# Designing a minibinder against the Pam3 baseplate plug domain

Our target was a protein from Acetobacteraceae that contains a cyanophage baseplate Pam3 plug gp18 domain.

Here is its sequence, which may cover only one domain of the protein: MADLFTFQPDPQSLPPFQFQTSFAEGLRSLSFYWNAAGERWYMNIQDSTGTTLLYAPLIASPVGYDINLIRSISSSSLIYREANQVFEVTV

The site was mostly strands and loops, and against it sat a helical minibinder of 89 residues.

Here is the starting design: PSEETLREIERRLRKFAKEIAKEKDPKKLIKAGKKFIREVLAGFFPNNPEKYEKHARILNRFVEKEKPKSPLELVELLIIVLENFAPDQ

A model of the two together, with the target as the first chain:
Amino acid sequence: MADLFTFQPDPQSLPPFQFQTSFAEGLRSLSFYWNAAGERWYMNIQDSTGTTLLYAPLIASPVGYDINLIRSISSSSLIYREANQVFEVTV
Amino acid sequence: PSEETLREIERRLRKFAKEIAKEKDPKKLIKAGKKFIREVLAGFFPNNPEKYEKHARILNRFVEKEKPKSPLELVELLIIVLENFAPDQ
């Protein structure tokens, strides 16, 4: 069962986007920032103490292939579905 | 992926990052990224040409779509993508 979080990127109206969810390792805070030079969103994932665990570009999964954005820091998964503009979190 | 596999990906990426560090042409960055992907995948799938070609096509098209604009951005993309395709064994 995946938890769903809407992310509809519009750099003009909604920076920064932020939500909290639990990974298998505990509560995590996710913040999203627009990088104008790269024309790309970046995600900052922090633990409950405010320590950054991952700062990485937001990458959408291609059709038919899942890219887990948090493999380096969690046994849970975080996948962005650009077509639906939604993050899927599986704990 | 195993800890050894992740360290090897990191080692290869550190070397690649140094090699591409001053490249500013986005087309050359994409070309270098594609070549690097095929080199790493050859190590992941040395005896499975079908899986090698399938993953190489997907990842190379993905790099073209993402259009990294700097060596740092290219390396950041490659870290995430390659860790997802590295075998666990």

On the target, R40, Y42 and P57 lay in strands, I59 and the stretch from Y65 to S72 in loops, and E82 in a helix. The binder faced them mainly with helices 3 and 4.

Every structure and binding outcome I'll describe came from computational prediction, and none was measured. A script made each candidate by editing the running best, so try guessing the results as we go.

## The N-terminus and the face toward target Y42

We began with P1V, at the tip of the binder, where the proline rested against target R71. When evaluated, this candidate was predicted to bind about as strongly as the starting design, which remained the running best. The valine found no lasting partner, suggesting that the proline's contact mattered little.

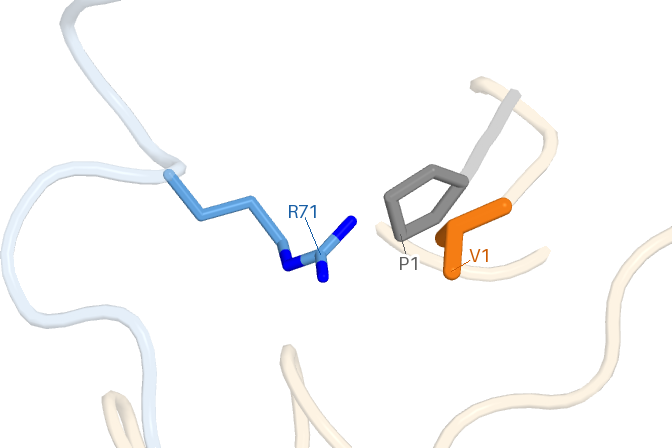
Binder edit P1V beside target R71, with the old side chain gray, the new one orange and the target's residues blue. Throughout, dashed lines are the polar contacts of just the one model drawn; the text goes by what most predictions agree on, which may be fewer bonds.

Next came H55V/E73W. Binder H55 only grazed target Y65, while binder E73 formed a salt bridge with target R40. Under this variant, the modelled interaction was heavily disfavoured, and we kept neither edit. No reliable bound arrangement emerged. Trading a charge partner for a bulky ring was a plausible cause, but the two edits could not be separated.

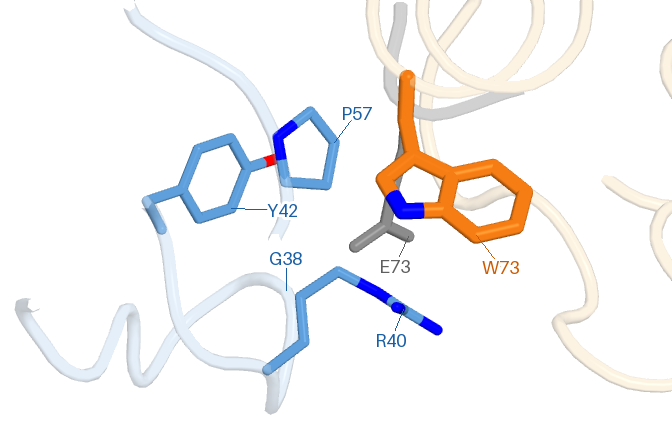
Binder edit E73W with target G38, R40, Y42 and P57.

E76M changed a helix 4 glutamate that hydrogen-bonded to target Y42 and leaned on target P57. Given this edit, the model expected improved binding, and the candidate became the running best. Methionine lay against both target rings, which probably suited a flexible, nonpolar side chain. Binder E73 took over the hydrogen bond to target Y42. The gain came even though binder E73 and L77 let go of target R40, and binder K69 lost its salt bridge to target E39.

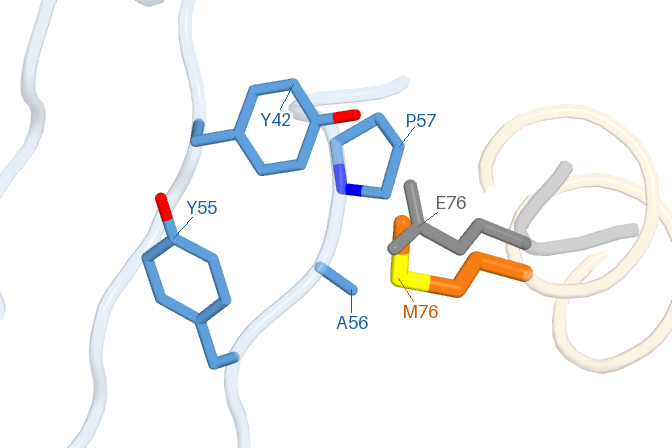
Binder edit E76M with target Y42, Y55, A56 and P57.

## The binder's loops and the polar contacts

K69E reversed a charge in the loop before helix 4, where the lysine lay against target G38. Following this edit, predicted binding was sharply reduced, and the lysine stayed. The binder could not be placed with confidence. Repulsion from nearby target E39 would make sense, though that is an inference.

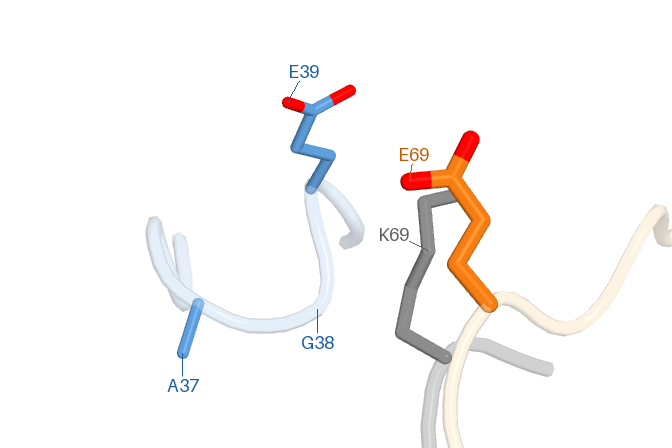
Binder edit K69E with target A37, G38 and E39.

D25N removed the charge from a binder loop residue that had no persistent contact with the target. Computed binding under D25N was essentially preserved, so the running best stood. The asparagine made no lasting contact either, as you might expect away from the interface.

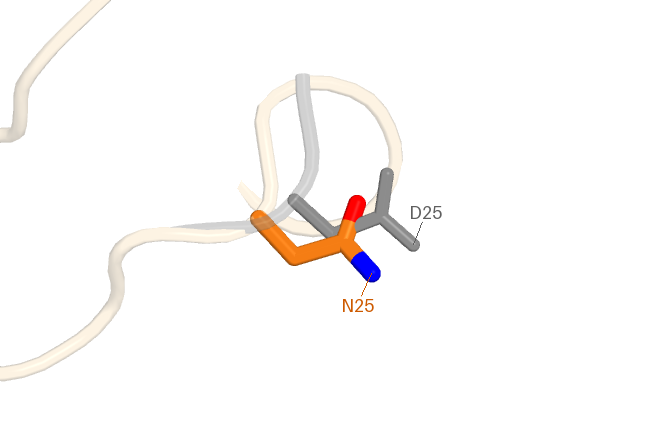
Binder edit D25N, with no target residue near enough to draw.

With E73Y we returned to the binder glutamate that now touched and hydrogen-bonded to target Y42. On evaluation, this candidate was predicted to bind far more weakly than the running best, and it was dropped. There was no dependable complex to inspect. Here the edit stood alone, supporting the idea that a large aromatic ring fitted this position poorly.

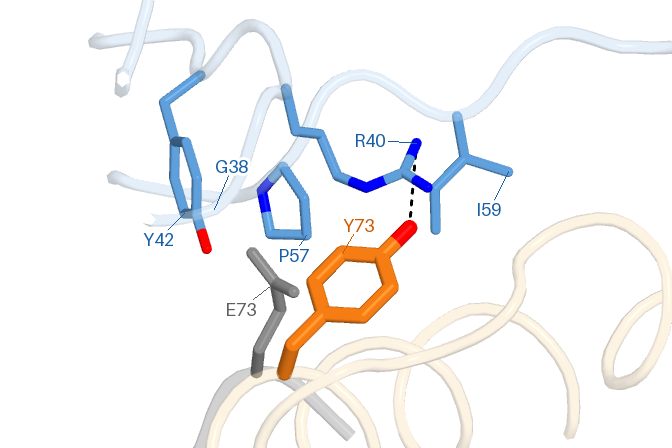
Binder edit E73Y with target G38, R40, Y42, P57 and I59.

Now consider K65Y/N84V. Binder K65 formed a salt bridge with target E82. Binder N84 nestled against target I67 and N68 and hydrogen-bonded to the latter's backbone. Under this pair, the predicted interaction was strongly disfavoured, and both edits were discarded. The tyrosine scarcely reached target E82, and the valine kept only target I67. Losing the polar pairings probably outweighed gains elsewhere, including a salt bridge from binder E83 to target R71.

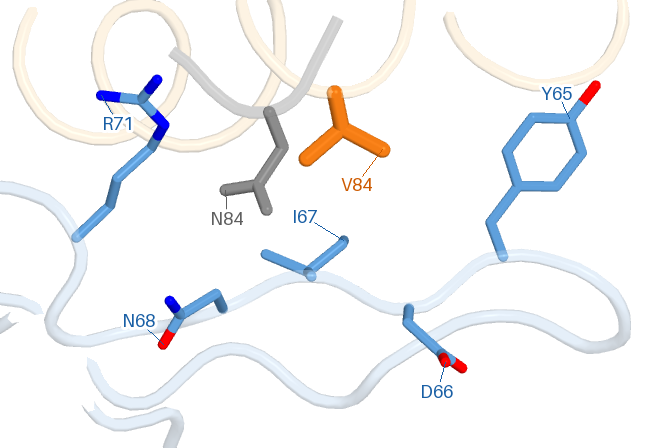
Binder edit N84V with target Y65, D66, I67, N68 and R71.

E73D kept the charge but shortened the binder side chain lying against target Y42. Given this edit, the model expected diminished binding, so glutamate remained. Aspartate still hydrogen-bonded to the tyrosine but no longer packed against it. Reach, it seemed, mattered along with polarity.

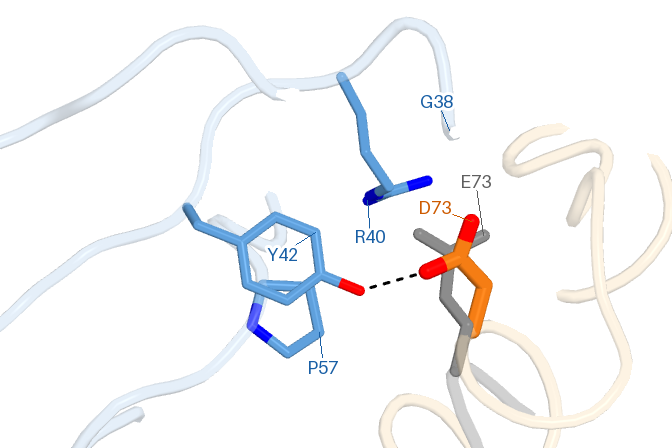
Binder edit E73D with target G38, R40, Y42 and P57.

## The nonpolar patch around target I59

F62A/F85Y changed two binder phenylalanines: F62 sat on target I59 and I67, and F85 on target Y65. Following these edits, modelled binding was reduced, and neither was carried forward. The alanine had no stable contact, and the new tyrosine only brushed target Y65. Binder L59 and E66 picked up contacts, but apparently did not make up for the lost packing.

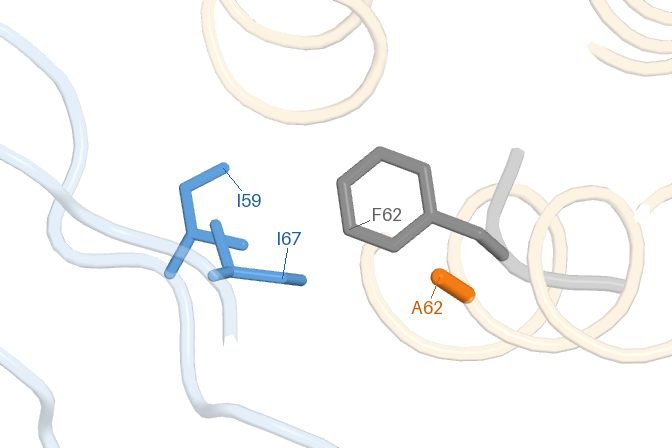
Binder edit F62A with target I59 and I67.

I80V trimmed one carbon from a helix 4 residue that touched target I59 and L69. Predicted binding under I80V was impaired, and we kept isoleucine. Valine reached target I59 but not L69, and binder F85 came away from target Y65. The smaller side chain probably left this patch underfilled.

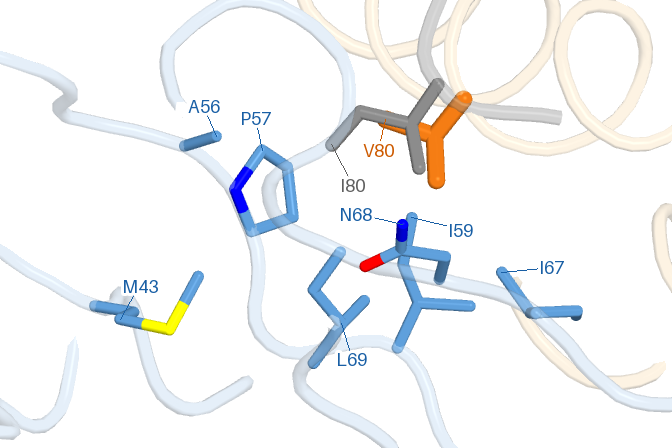
Binder edit I80V with target M43, A56, P57, I59, I67, N68 and L69.

L77S/I80M changed that same isoleucine along with binder L77, which covered target P57 and I59. Once evaluated, this candidate was expected to bind more weakly than the running best and was set aside. The serine hardly met target R40 and I59, the new methionine missed target L69, and binder M76 slipped off target Y42. A small polar residue seemed ill suited to this patch, though either edit could have been responsible.

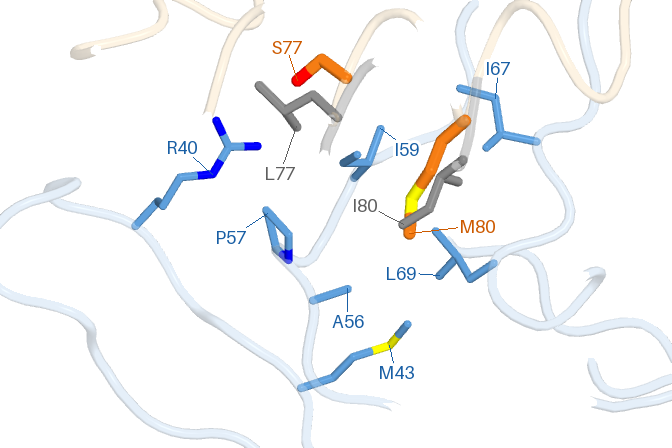
Binder edits L77S/I80M with target R40, M43, A56, P57, I59, I67 and L69.

## The rim at target S72 and E82

I79K put a charge on helix 4, where the isoleucine had no regular partner on the target. Under this variant, the computed interaction was favoured, giving a new running best that carried E76M/I79K. The lysine hydrogen-bonded to target S72. Its long chain and polar tip likely reached a partner that isoleucine could not use.

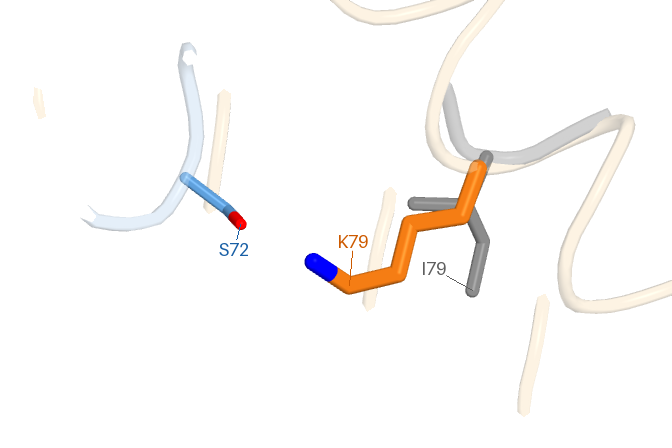
Binder edit I79K beside target S72.

Then came K65E/E73Q, altering the binder lysine paired with target E82 and the binder glutamate bonded to target Y42. Given these edits, the model expected greatly diminished binding, and the running best held. Binder E65 made no sustained contact, plausibly because target E82 repelled it. Binder Q73 left the tyrosine to rest on target R40 and hydrogen-bond to the backbone of target G38. I can't tell you which edit cost more.

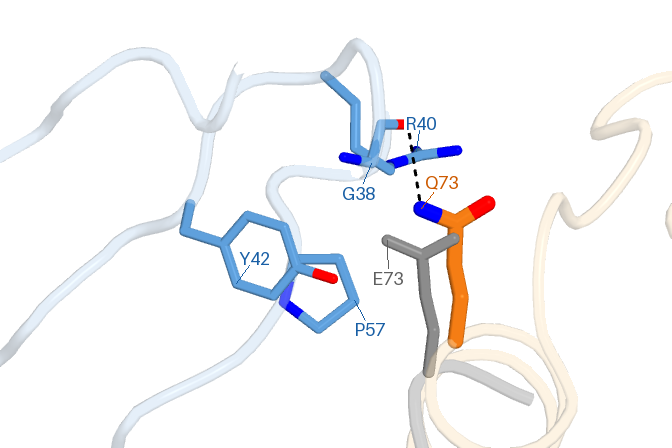
Binder edit E73Q with target G38, R40, Y42 and P57.

## The helical face and neighbouring helix 2

F44Q/L77M combined a helix 2 position lacking any regular target contact with the binder leucine over target P57 and I59. Following these edits, predicted binding was roughly unaltered, and the candidate was not adopted. The glutamine stayed out of contact. The methionine kept the leucine's partners and added target R40, while binder H55 and L59 engaged target Y65. Those extra contacts brought no clear benefit.

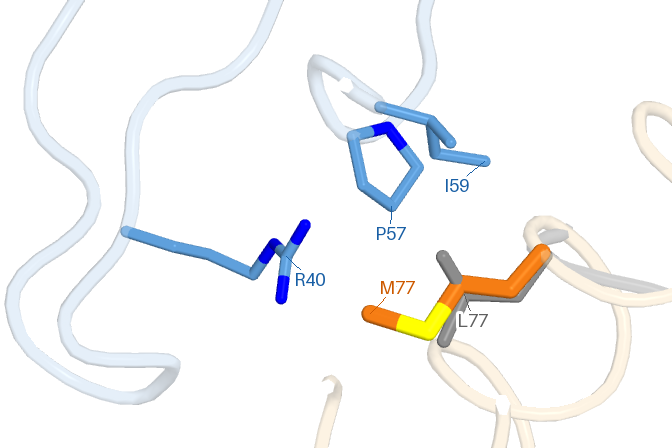
Binder edit L77M with target R40, P57 and I59.

L77M/V81L paired the same leucine edit with a change one helical turn along, where binder V81 just skimmed target I59. Modelled binding under this pair was greatly improved, and both edits entered the running best. The methionine again spanned target R40, P57 and I59, and the new leucine settled onto target I59. Binder F62 also reached target P62. Since the previous candidate had gained little with L77M, fuller packing at binder position 81 was a likely contributor, but V81L was never tried alone.

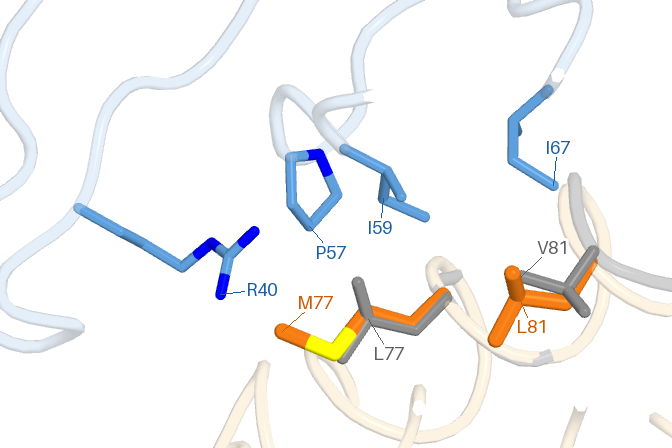
Binder edits L77M/V81L with target R40, P57, I59 and I67.

F62V/F85A revisited the two phenylalanines. By now binder F62 touched target I59, P62, Y65 and I67, and binder F85 touched target I67. When evaluated, this candidate was predicted to bind more strongly than the running best, and it took over. The valine held target P62 and I67, while the alanine only grazed target Y65 and R71. Binder H55 and L59 closed onto target Y65, the histidine with a hydrogen bond, though binder K79 lost its bond to target S72.

Perhaps smaller side chains let helix 3 settle differently, with valine keeping packing that alanine at position 62 had lost. But both the partner edit and the surrounding design differed from that earlier candidate.

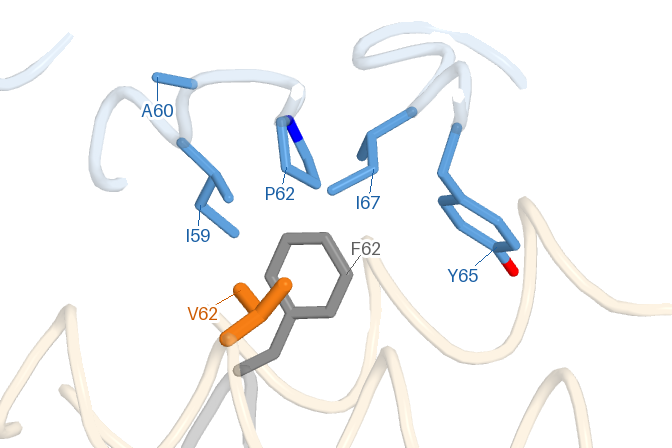
Binder edit F62V with target I59, A60, P62, Y65 and I67.

F44M took us back to the helix 2 phenylalanine, still without a stable partner on the target. Under this variant, the predicted interaction was essentially unaffected, and the edit was not kept. Methionine made no lasting contact either. Binder N84 lost its packing against target N68, at no evident cost.

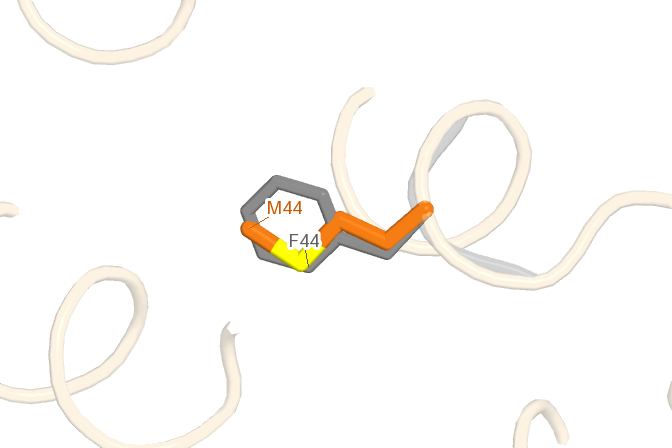
Binder edit F44M, with no target residue near enough to draw.

## The interface as a whole

The overall best carried F62V/E76M/L77M/I79K/V81L/F85A, and its predicted binding was far better than that of the starting design.

Here is its sequence: PSEETLREIERRLRKFAKEIAKEKDPKKLIKAGKKFIREVLAGFFPNNPEKYEKHARILNRVVEKEKPKSPLELVMMLKILLENAAPDQ

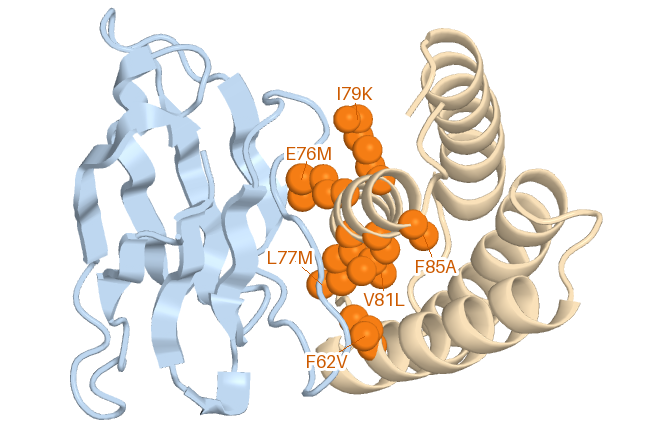
The whole final complex, with the target pale blue, the binder pale orange and the side chains that differ from the start as orange spheres.

So what did this target want? The predictions favoured a well-filled nonpolar face on binder helix 4: methionine at 76 against target Y42 and P57, methionine at 77 together with leucine at 81 over target I59, and isoleucine at 80 reaching target L69. Bulk was not needed everywhere. With that face in place, they preferred binder V62 and A85 as a pair, with binder H55, I58 and L59 gathered around target Y65.

Around that centre, they favoured matched polar partners. The best design kept binder K65 against target E82, binder E66 against target R40, binder E73 against target Y42, and binder N84 against the backbone of target N68. Lysine at binder position 79 also helped, although its hydrogen bond did not persist.

As for what to avoid, the predictions argued against an aromatic or shortened side chain at binder position 73, a negative charge at 69 and a smaller residue at 80. With less certainty, because those edits came in pairs, they also argued against serine at 77, alanine at 62, and giving up the binder's K65 or N84.